The target was the Mce-associated membrane protein from Aeromicrobium sp. Root495.

Target sequence: MLANVAFLVVQDPSADALSEDEQTALTSAEARVGAMLTFSHSDLQADLSVARSNATGSFQKKYSRLLDSIVASSAGREKVTTRSVVTSAGVERTRGSSVTVLALVRSTTTVGSRKPAAEQLQLRVTLRPVQGQWLISDLRPI

Starting antibody Fv, with heavy (HC) and light (LC) chains each numbered sequentially: VH: QVQLVQSGAEVAKPGTSVKLSCKASGYTFVFTEIQWVKQRPGQGLEWIGTIRPVDGRIGYAQKFQGKATLTADKSSKTVYMHLSSLASEDSAVYYCARSPYILIFQNEYWGQGTSVTVSS VL: DIVMTQSHLSMSTSLGDPVSITCKASQDIYGLLAWYQQKPGQSPRRLIYSAFFQAIGVPDRFTGSGAGTDFTFTISSVQAEDLAVYYCQQYWQTPYTFGGGTKLEIK

This is the structural model for those sequences.
């Protein structure tokens, strides 16, 4: 005699699978944010050109002005070297053609020849598609 | 998380001195440059000087040369400001803060301020 | 020493209106400028660094602009809690001088 009376409530998990665009934007943010926040005093001009290419729009102009300040500072002050890696990232939202990513970044900075110091950054990254690439249109701490 | 905690209020007589402290707590003290800022009642912010605790590099505003002396104790993560020959114009709130630096997305830290009152 | 001049000691505005506060450096500071808000009885709070970038937790209505020696801090839509004194500070070279401050008053 087998009596099996079981009512299972099957809850469909709301797995928010990323769209193809969201996955591409997320991957781009992971690569580009690290590159944009990495500065080496030994090849400063080449690094800055690559860094500018990761950004777009009015943010690119603002970011380029920051890079100019770093160059000026290196010429007249102790040199700054920063290495940055995105350690974790996820899509926050998509709105129109823009994707917003939340990123954790480990940034290690060396000033002159002193021992490096590490900082953790929490960033909101906004990306837009530009000619088949996802570029950074805004980058803010949170 | 880094915080800057300043020593308590001081009441002092003219001609004496006081030593104010500013203690950092948290992991990222190593390359922090600490600035000191004066604010008299109802007046603006006035930069006094800066110290980098790692190596003791110091800068002073000319007005405070000889008035203020900055020192650091790396092991306790504490910076000090000694104010000498106190006069009524030294009555103010004194802040310590992380100096701004050329890095994208710098974290900011300000102490709560220390009130110094010089009275006869 | 680099002199930082805020030409207005005070400004009066209405809720929801934009306001801009200016700061002029006596020499090029290469964009190394911060803007601070100080409310009565509080420590200063940095809103803008490197002339353009918002500090952590700073609302979008606060922006900075400028180049060379001329810098502007803008509140796009003034809120009641924006009653404060606003200071610029250059950090290109020591002494890291402050502007004289601009008091924002809300009508």
């Amino acid at each position: 005699m087998l009596a099996n009376v079981a009512f299972l409530v099957v809850q469909d998990p709301s797995a928010d699978a990323l769209s193809e665009d969201e996955q591409t934007a997320l991957t781009s943010a992971e690569a580009r944010v690290g590159a944009m926040l990495t500065f080496s005093h030994s090849d400063l001009q080449a690094d800055l050109s690559v860094a500018r290419s990761n950004a777009t729009g009015s943010f690119q102009k603002k970011y380029s002005r920051l890079l100019d300040s770093i160059v000026a500072s290196s010429a007249g002050r102790e040199k700054v070297t920063t290495r940055s890696v995105v350690t974790s990232a996820g899509v926050e939202r998509t709105r129109g053609s823009s994707v917003t990513v939340l990123a954790l970044v480990r940034s290690t900075t060396t000033v002159g020849s002193r021992k490096p110091a590490a900082e953790q950054l929490q960033l909101r990254v906004t990306l837009r598609p530009v000619q088949g690439q996802w570029l950074i249109s805004d980058l803010r701490p949170i | 998380q880094v915080q800057l905690v300043q020593s308590g209020a001081e009441v002092a007589k003219p001609g004496t001195s006081v030593k104010l402290s500013c203690k950092a707590s948290g992991y990222t003290f190593v390359f922090t440059e600490i600035q000191w800022v004066k604010q008299r009642p109802g007046q603006g912010l006035e930069w006094i000087g800066t110290i980098r605790p790692v190596d003791g590099r110091i800068g002073y505003a000319q007005k405070f040369q000889g008035k203020a002396t900055l020192t650091a104790d790396k092991s306790s993560k504490t910076v000090y400001m000694h104010l000498s020959s106190l006069a009524s114009e030294d009555s103010a709130v004194y802040y310590c803060a992380r100096s701004p630096y050329i890095l994208i997305f710098q974290n900011e830290y300000w102490g709560q301020g220390t009130s110094v009152t010089v009275s006869s | 020493d680099i002199v930082m001049t805020q030409s207005h000691l005070s400004m009066s505005t209405s809720l929801g209106d934009p306001v801009s506060i200016t700061c002029k450096a006596s020499q090029d500071i290469y964009g190394l400028l911060a803007w601070y808000q100080q409310k009565p009885g509080q420590s200063p709070r940095r809103l803008i660094y490197s002339a353009f970038f918002q500090a952590i937790g700073v609302p979008d209505r606060f922006t900075g602009s400028g180049a060379g020696t001329d810098f502007t801090f803008t509140i796009s839509s003034v809120q009641a809690e924006d009653l404060a004194v606003y200071y610029c500070q250059q950090y290109w070279q020591t002494p890291y001088t402050f502007g004289g401050g601009t008091k924002l008053e809300i009508k």

All structures were modelled, and their effects on binding were predicted rather than measured.

## Design 1: HC 55 and 57

Together, HC p.Asp55Gln and p.Arg57Asn were predicted to be harmless. These CDR-H2 residues had formed salt bridges with target Arg114 and Glu78, respectively. Gln55 only grazed the target, but Asn57 hydrogen-bonded to Arg114, perhaps compensating. The starting sequence remained the working design.

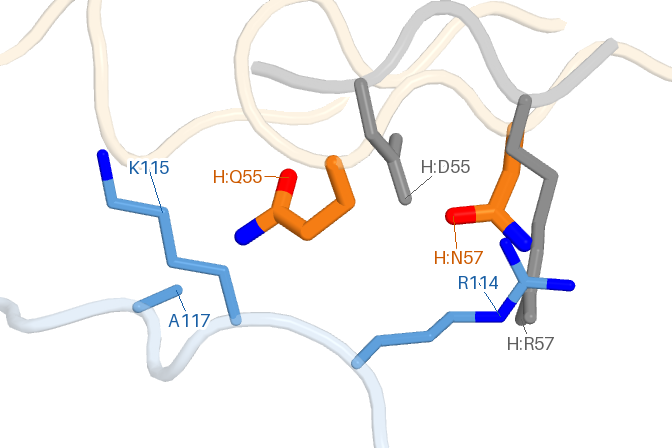
HC p.Asp55Gln and p.Arg57Asn near target Arg114, Lys115 and Ala117, with the old binder overlaid on the new pose (old side chains gray, new orange, target blue). Each close-up shows one of several predicted models, with close polar atoms joined by dashes; the text goes by what most predictions agree on, which may be fewer bonds.

## Design 2: HC 52 and LC 53

HC p.Arg52Ile with LC p.Phe53Tyr came out far behind in the prediction. Ile52 packed against target Arg114 but could not keep arginine's salt bridge to Glu78. In CDR-L2, Tyr53 retained the contacts with target Lys62 and Leu66. Either the lost charge or the added hydroxyl could have been responsible.

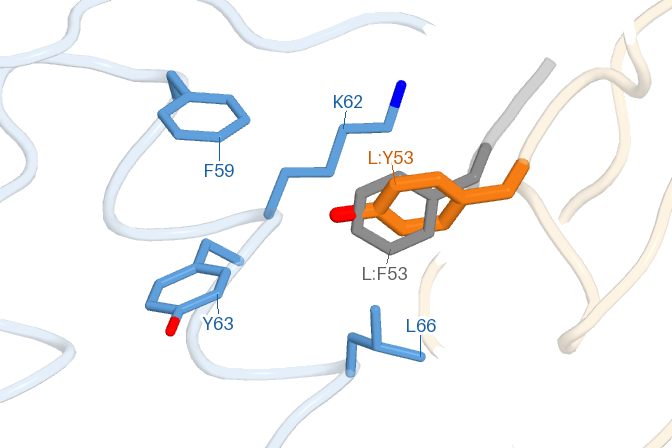
LC p.Phe53Tyr beside target Phe59, Lys62, Tyr63 and Leu66.

## Design 3: HC 102

On its own, HC p.Ile102Thr was predicted to be very harmful. The CDR-H3 isoleucine had rested on target helix residues Ser69 and Ile70; with threonine, the complex could not be modelled reliably. A smaller, polar side chain probably covered this patch poorly.

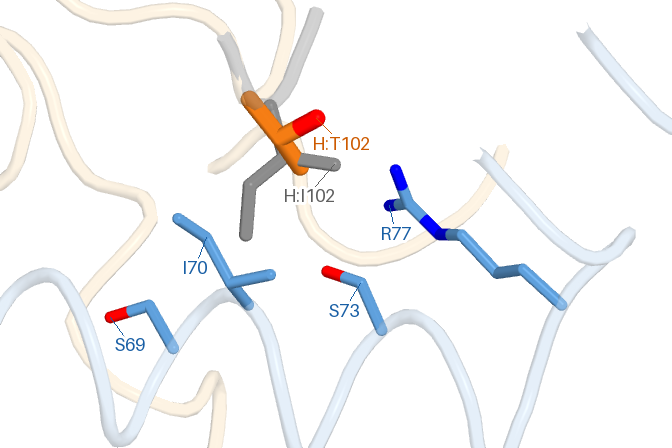
HC p.Ile102Thr with target Ser69, Ile70, Ser73 and Arg77.

## Design 4: HC 107

HC p.Asn107Tyr came out ahead in the prediction. In CDR-H3, asparagine had hardly reached target Glu119 and Gln120. Tyrosine packed on Leu121 and hydrogen-bonded to the Gln122 backbone, suggesting that a long aromatic side chain with a polar tip suited this strand. This became the working design.

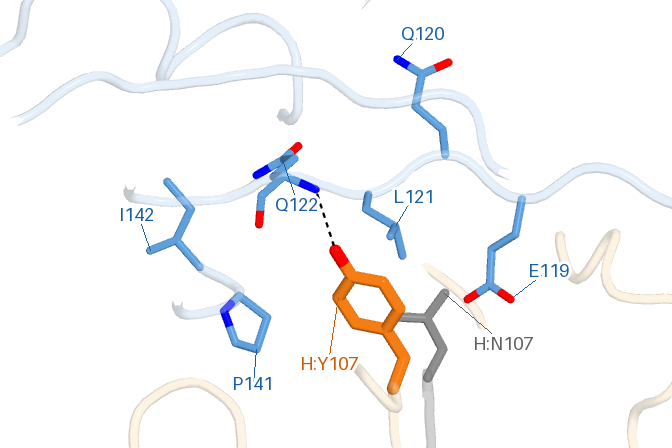
HC p.Asn107Tyr near target Glu119 to Gln122, Pro141 and Ile142.

## Design 5: HC 52 and 104

Combining HC p.Arg52Lys and p.Ile104Val left the prediction about level, and neither was kept. Lys52 stayed positive but lost the salt bridge to target Glu78. Val104 held target Leu37 and Tyr63 while exchanging Leu66 for Phe39. Both mutations conserved side-chain character, which may explain the tolerance.

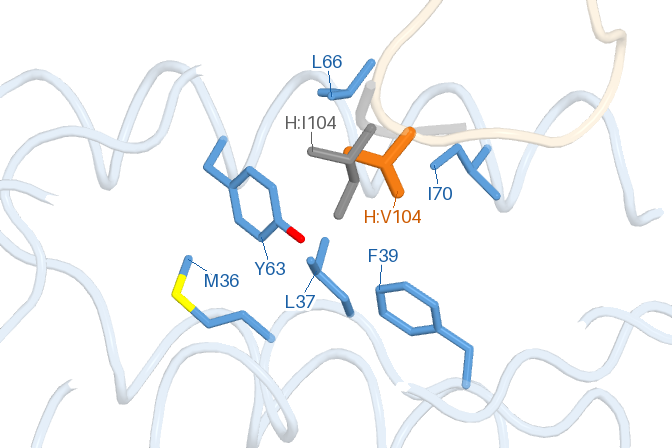
HC p.Ile104Val among target Met36, Leu37, Phe39, Tyr63, Leu66 and Ile70.

## Design 6: HC 30 and LC 31

The pairing of HC p.Val30Phe and LC p.Gly31His was predicted to be harmful. Neither residue at HC 30 engaged the target steadily. Where glycine had brushed target Ser69, His31 hydrogen-bonded to Ser69 and the Arg65 backbone, although neighbouring LC Tyr30 lost its own bond to Ser69. These contacts did not clearly explain the decline.

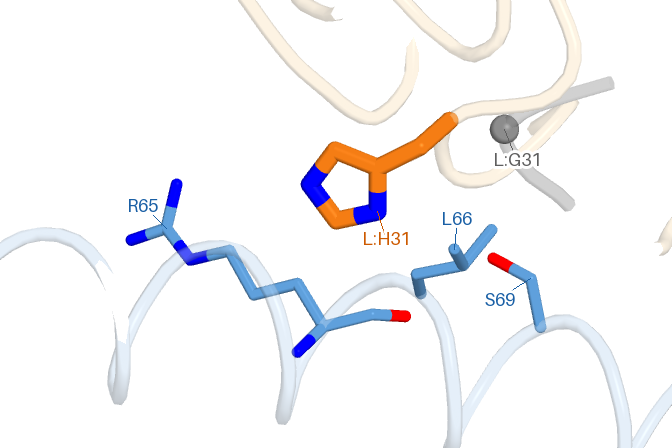
LC p.Gly31His beside target Arg65, Leu66 and Ser69.

## Design 7: HC 55 and LC 49

HC p.Asp55Phe plus LC p.Tyr49Pro fell far behind in the prediction. Asp55 had paired with target Arg114, while framework Tyr49 lay at the fringe of target Pro141. No dependable pose emerged. Phenylalanine removed a charge, and proline may have distorted the backbone leading into CDR-L2.

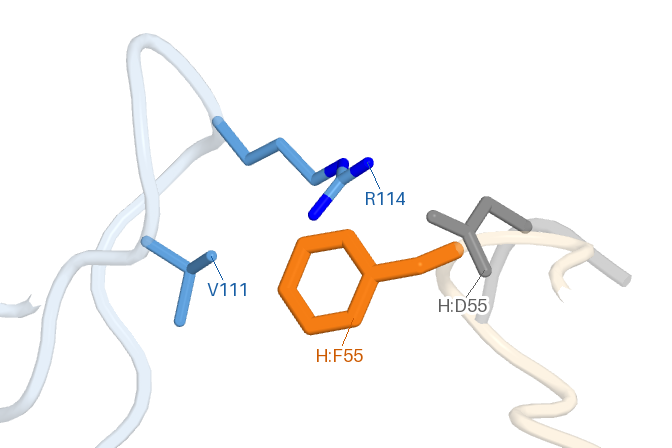
HC p.Asp55Phe overlaid on the earlier pose, with target Val111 and Arg114.

## Design 8: HC 98 and LC 32

HC p.Arg98Asn and LC p.Leu32Gln were jointly predicted to be harmful. Shorter, neutral Asn98 gave up the CDR-H3 salt bridge to target Glu119, while Gln32, like leucine, only skimmed target Ser69 and Arg77. The missing charge pair was a plausible cause, though it was not tested alone.

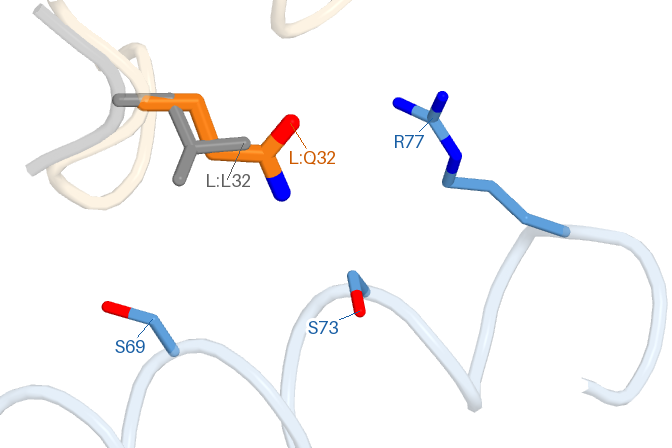
LC p.Leu32Gln near target Ser69, Ser73 and Arg77.

## Design 9: LC 52

LC p.Phe52Ala was predicted to be harmless, leaving the working design unchanged. Phenylalanine had lain against target Lys62 and Arg65; alanine retained only Lys62. The ring apparently added little against these flexible, charged side chains.

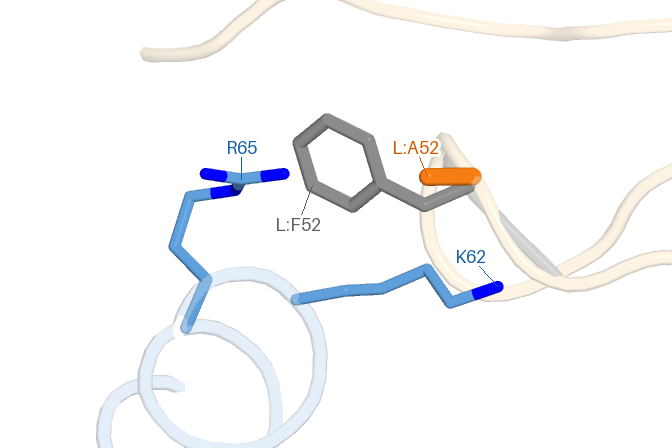
LC p.Phe52Ala with target Lys62 and Arg65.

## Design 10: HC 31 and 107

With HC p.Phe31Asp and p.Tyr107Ile, the prediction scarcely moved, and neither was adopted. Asp31 in CDR-H1 kept target Ala117 but lost Thr109 and Val111. Ile107 lost the bond to the target Gln122 backbone and most of the Leu121 packing. HC Asp55 gained packing on target Arg114, but the tolerance was largely unexplained.

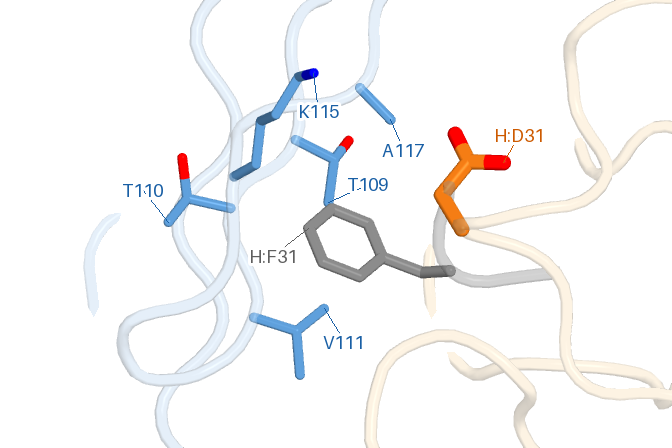
HC p.Phe31Asp near target Thr109, Thr110, Val111, Lys115 and Ala117.

## Design 11: HC 31

HC p.Phe31Leu likewise came out level in the prediction and was not retained. Leucine packed on target Ala117 without reaching Thr109 or Val111. As with aspartate, the ring's wider coverage of the strands seemed dispensable.

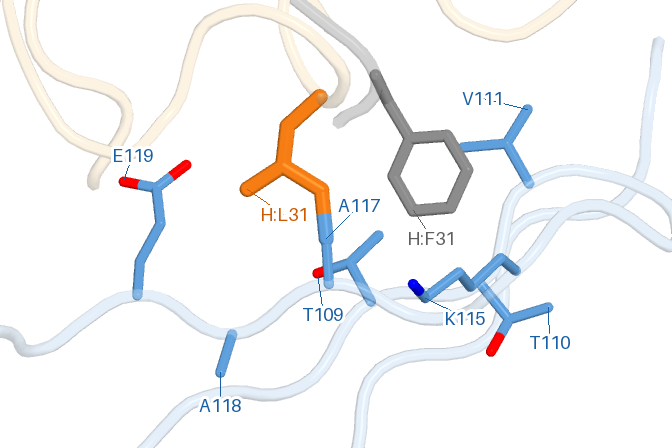
HC p.Phe31Leu near target Thr109 to Val111, Lys115 and Ala117 to Glu119.

## Design 12: HC 55 and LC 53

HC p.Asp55Trp alongside LC p.Phe53Ala was predicted to be severely harmful. The mutations removed the acid facing target Arg114 and the ring covering target Lys62 and Leu66, and the binder's placement became uncertain. Since design 1 had tolerated losing that acid, tryptophan's bulk or the missing ring seemed likelier causes.

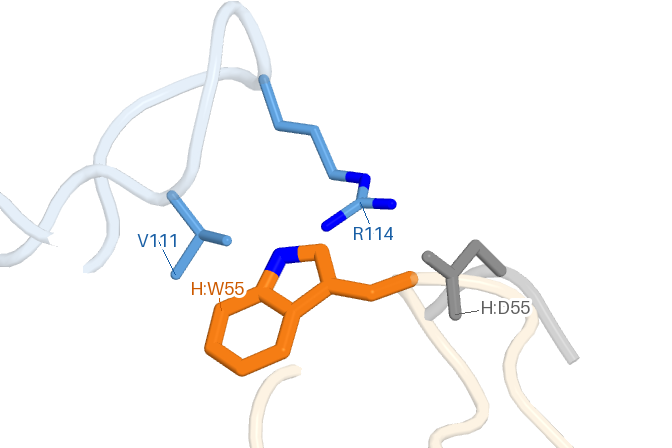
HC p.Asp55Trp overlaid on the earlier pose, with target Val111 and Arg114.

## Design 13: HC 30 and LC 52

The prediction placed HC p.Val30Ala with LC p.Phe52Leu ahead. Ala30, like valine, had no stable target contact, and Leu52 preserved the packing on target Lys62 and Arg65, so the contacts offered no explanation. Both mutations entered the working design.

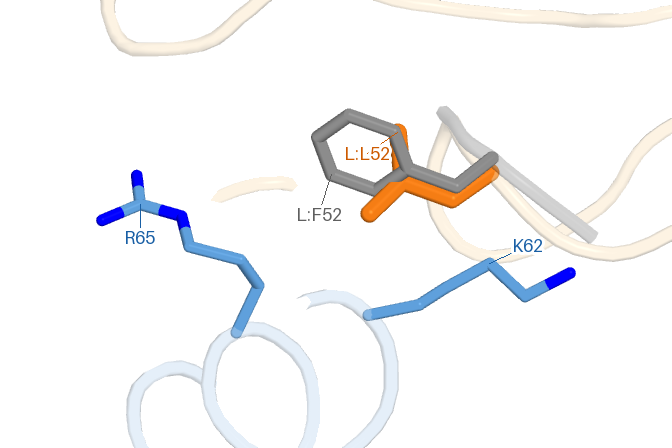
LC p.Phe52Leu with target Lys62 and Arg65.

## Design 14: LC 30 and 91

LC p.Tyr30Leu and p.Tyr91Gln came out far behind in the prediction. Leu30 in CDR-L1 kept the backbone hydrogen bond to target Ser69 but lost packing on Ala72. Gln91 in CDR-L3 lost the backbone bond to target Arg77, and LC Trp92 stopped packing there. One or both rings may have supported these loops against the target.

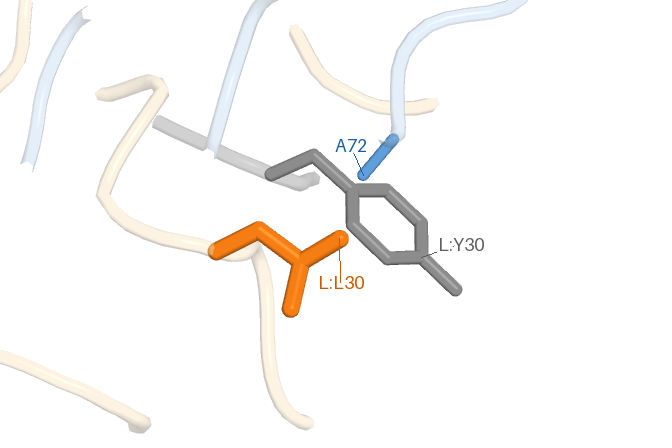
LC p.Tyr30Leu beside target Ala72.

## Design 15: HC 104 and LC 92

A harmful effect was predicted for HC p.Ile104Val with LC p.Trp92Gly. Val104 lost target Tyr63 but kept Leu37, Phe39 and Leu66. Gly92 surrendered tryptophan's packing on target Ala72, Ser73 and Arg77, and the backbone bond to Arg77. Valine had been tolerated in design 5, pointing tentatively to the missing tryptophan.

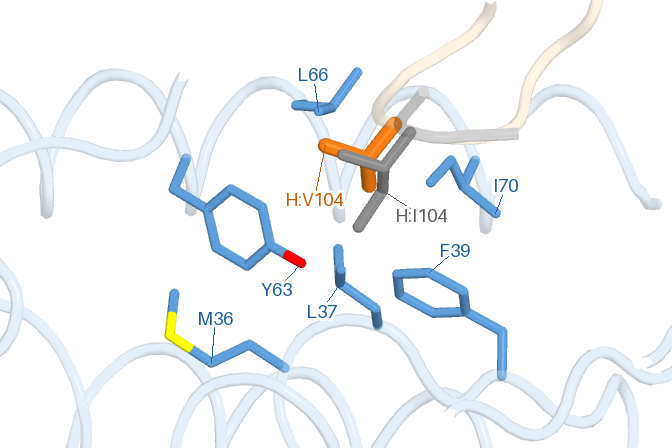
HC p.Ile104Val among target Met36, Leu37, Phe39, Tyr63, Leu66 and Ile70.

## Design 16: LC 31 and 52

LC p.Gly31Ala together with p.Leu52Ala was predicted to be helpful. Unlike glycine, Ala31 packed on target Arg65 and made a backbone hydrogen bond to Ser69, a bond that LC Tyr30 lost. Ala52 released Arg65 but added a backbone bond to target Lys62. Small side chains may have let both loops settle against the helix. The working design took both mutations.

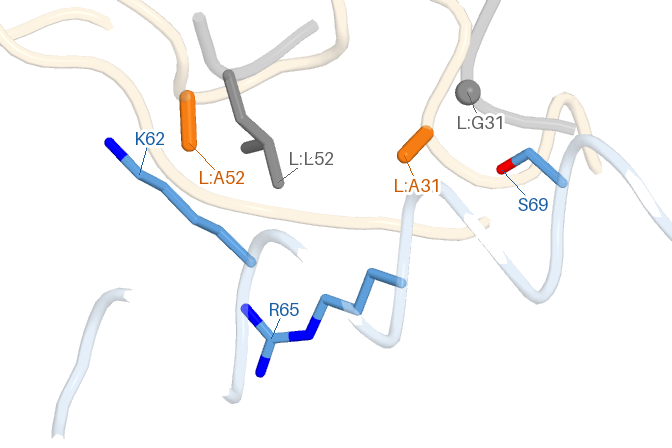
LC p.Gly31Ala and p.Leu52Ala with target Lys62, Arg65 and Ser69.

## Design 17: LC 32 and 53

LC p.Leu32Glu with p.Phe53Tyr ended far behind in the prediction. Leu32 had packed on target Ser69, and Phe53 on Lys62, Tyr63 and Leu66; the variant gave no trustworthy pose. Burying a new charge or hydroxyl may have been costly, and design 2 had also contained Tyr53.

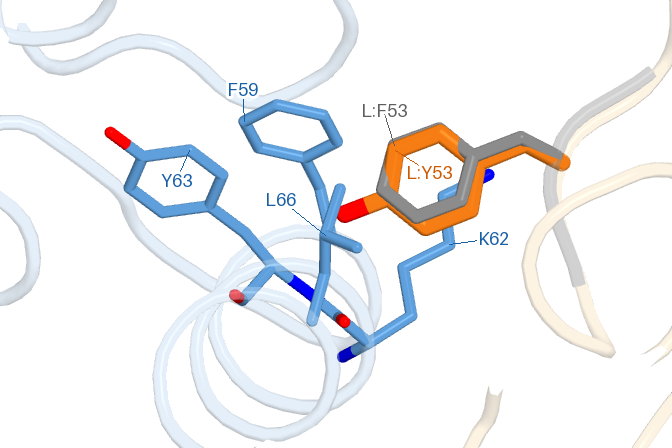
LC p.Phe53Tyr overlaid on the earlier pose, with target Phe59, Lys62, Tyr63 and Leu66.

## The final design and the target's preferences

Design 16 was the best overall, finishing far ahead of the start in the prediction with a confidently modelled interface. It carried HC p.Val30Ala and p.Asn107Tyr, and LC p.Gly31Ala and p.Phe52Ala.

Final sequence: VH: QVQLVQSGAEVAKPGTSVKLSCKASGYTFAFTEIQWVKQRPGQGLEWIGTIRPVDGRIGYAQKFQGKATLTADKSSKTVYMHLSSLASEDSAVYYCARSPYILIFQYEYWGQGTSVTVSS VL: DIVMTQSHLSMSTSLGDPVSITCKASQDIYALLAWYQQKPGQSPRRLIYSAAFQAIGVPDRFTGSGAGTDFTFTISSVQAEDLAVYYCQQYWQTPYTFGGGTKLEIK

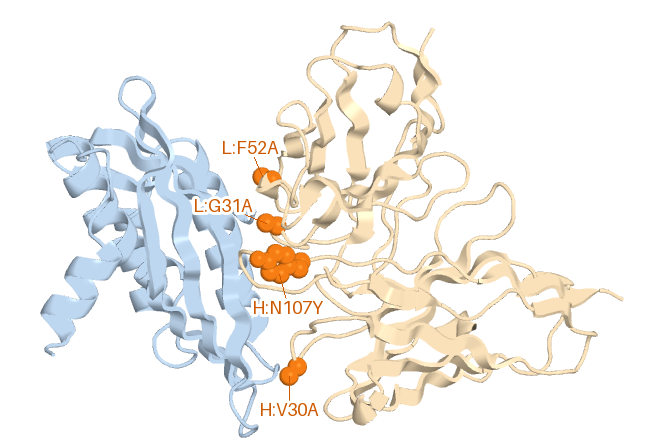
The final complex, with the target pale blue, the binder pale orange and side chains differing from the start as orange spheres.

The predictions favored a hydrophobic CDR-H3, with Ile102 on target Ile70, an aliphatic residue at HC 104 against Leu37 and Leu66, and the unvaried Phe105 against Leu123 and Pro141. Tyrosine at HC 107, on target Leu121, gave the only isolated gain, although isoleucine was tolerated in combination.

Along the target's helical face, they favored small residues at LC 31 and 52 beside aromatic LC Tyr30, Phe53, Tyr91 and Trp92, although this evidence came from paired mutations. HC Arg98 opposite target Glu119 appeared worth keeping, whereas HC 31 and the CDR-H2 salt bridges allowed some variation.

The clearest thing to avoid was the smaller, polar threonine at HC 102. Less certainly, the predictions argued against replacing LC Phe53, polar residues at LC 32, isoleucine at HC 52, bulky aromatics at HC 55 and proline at LC 49.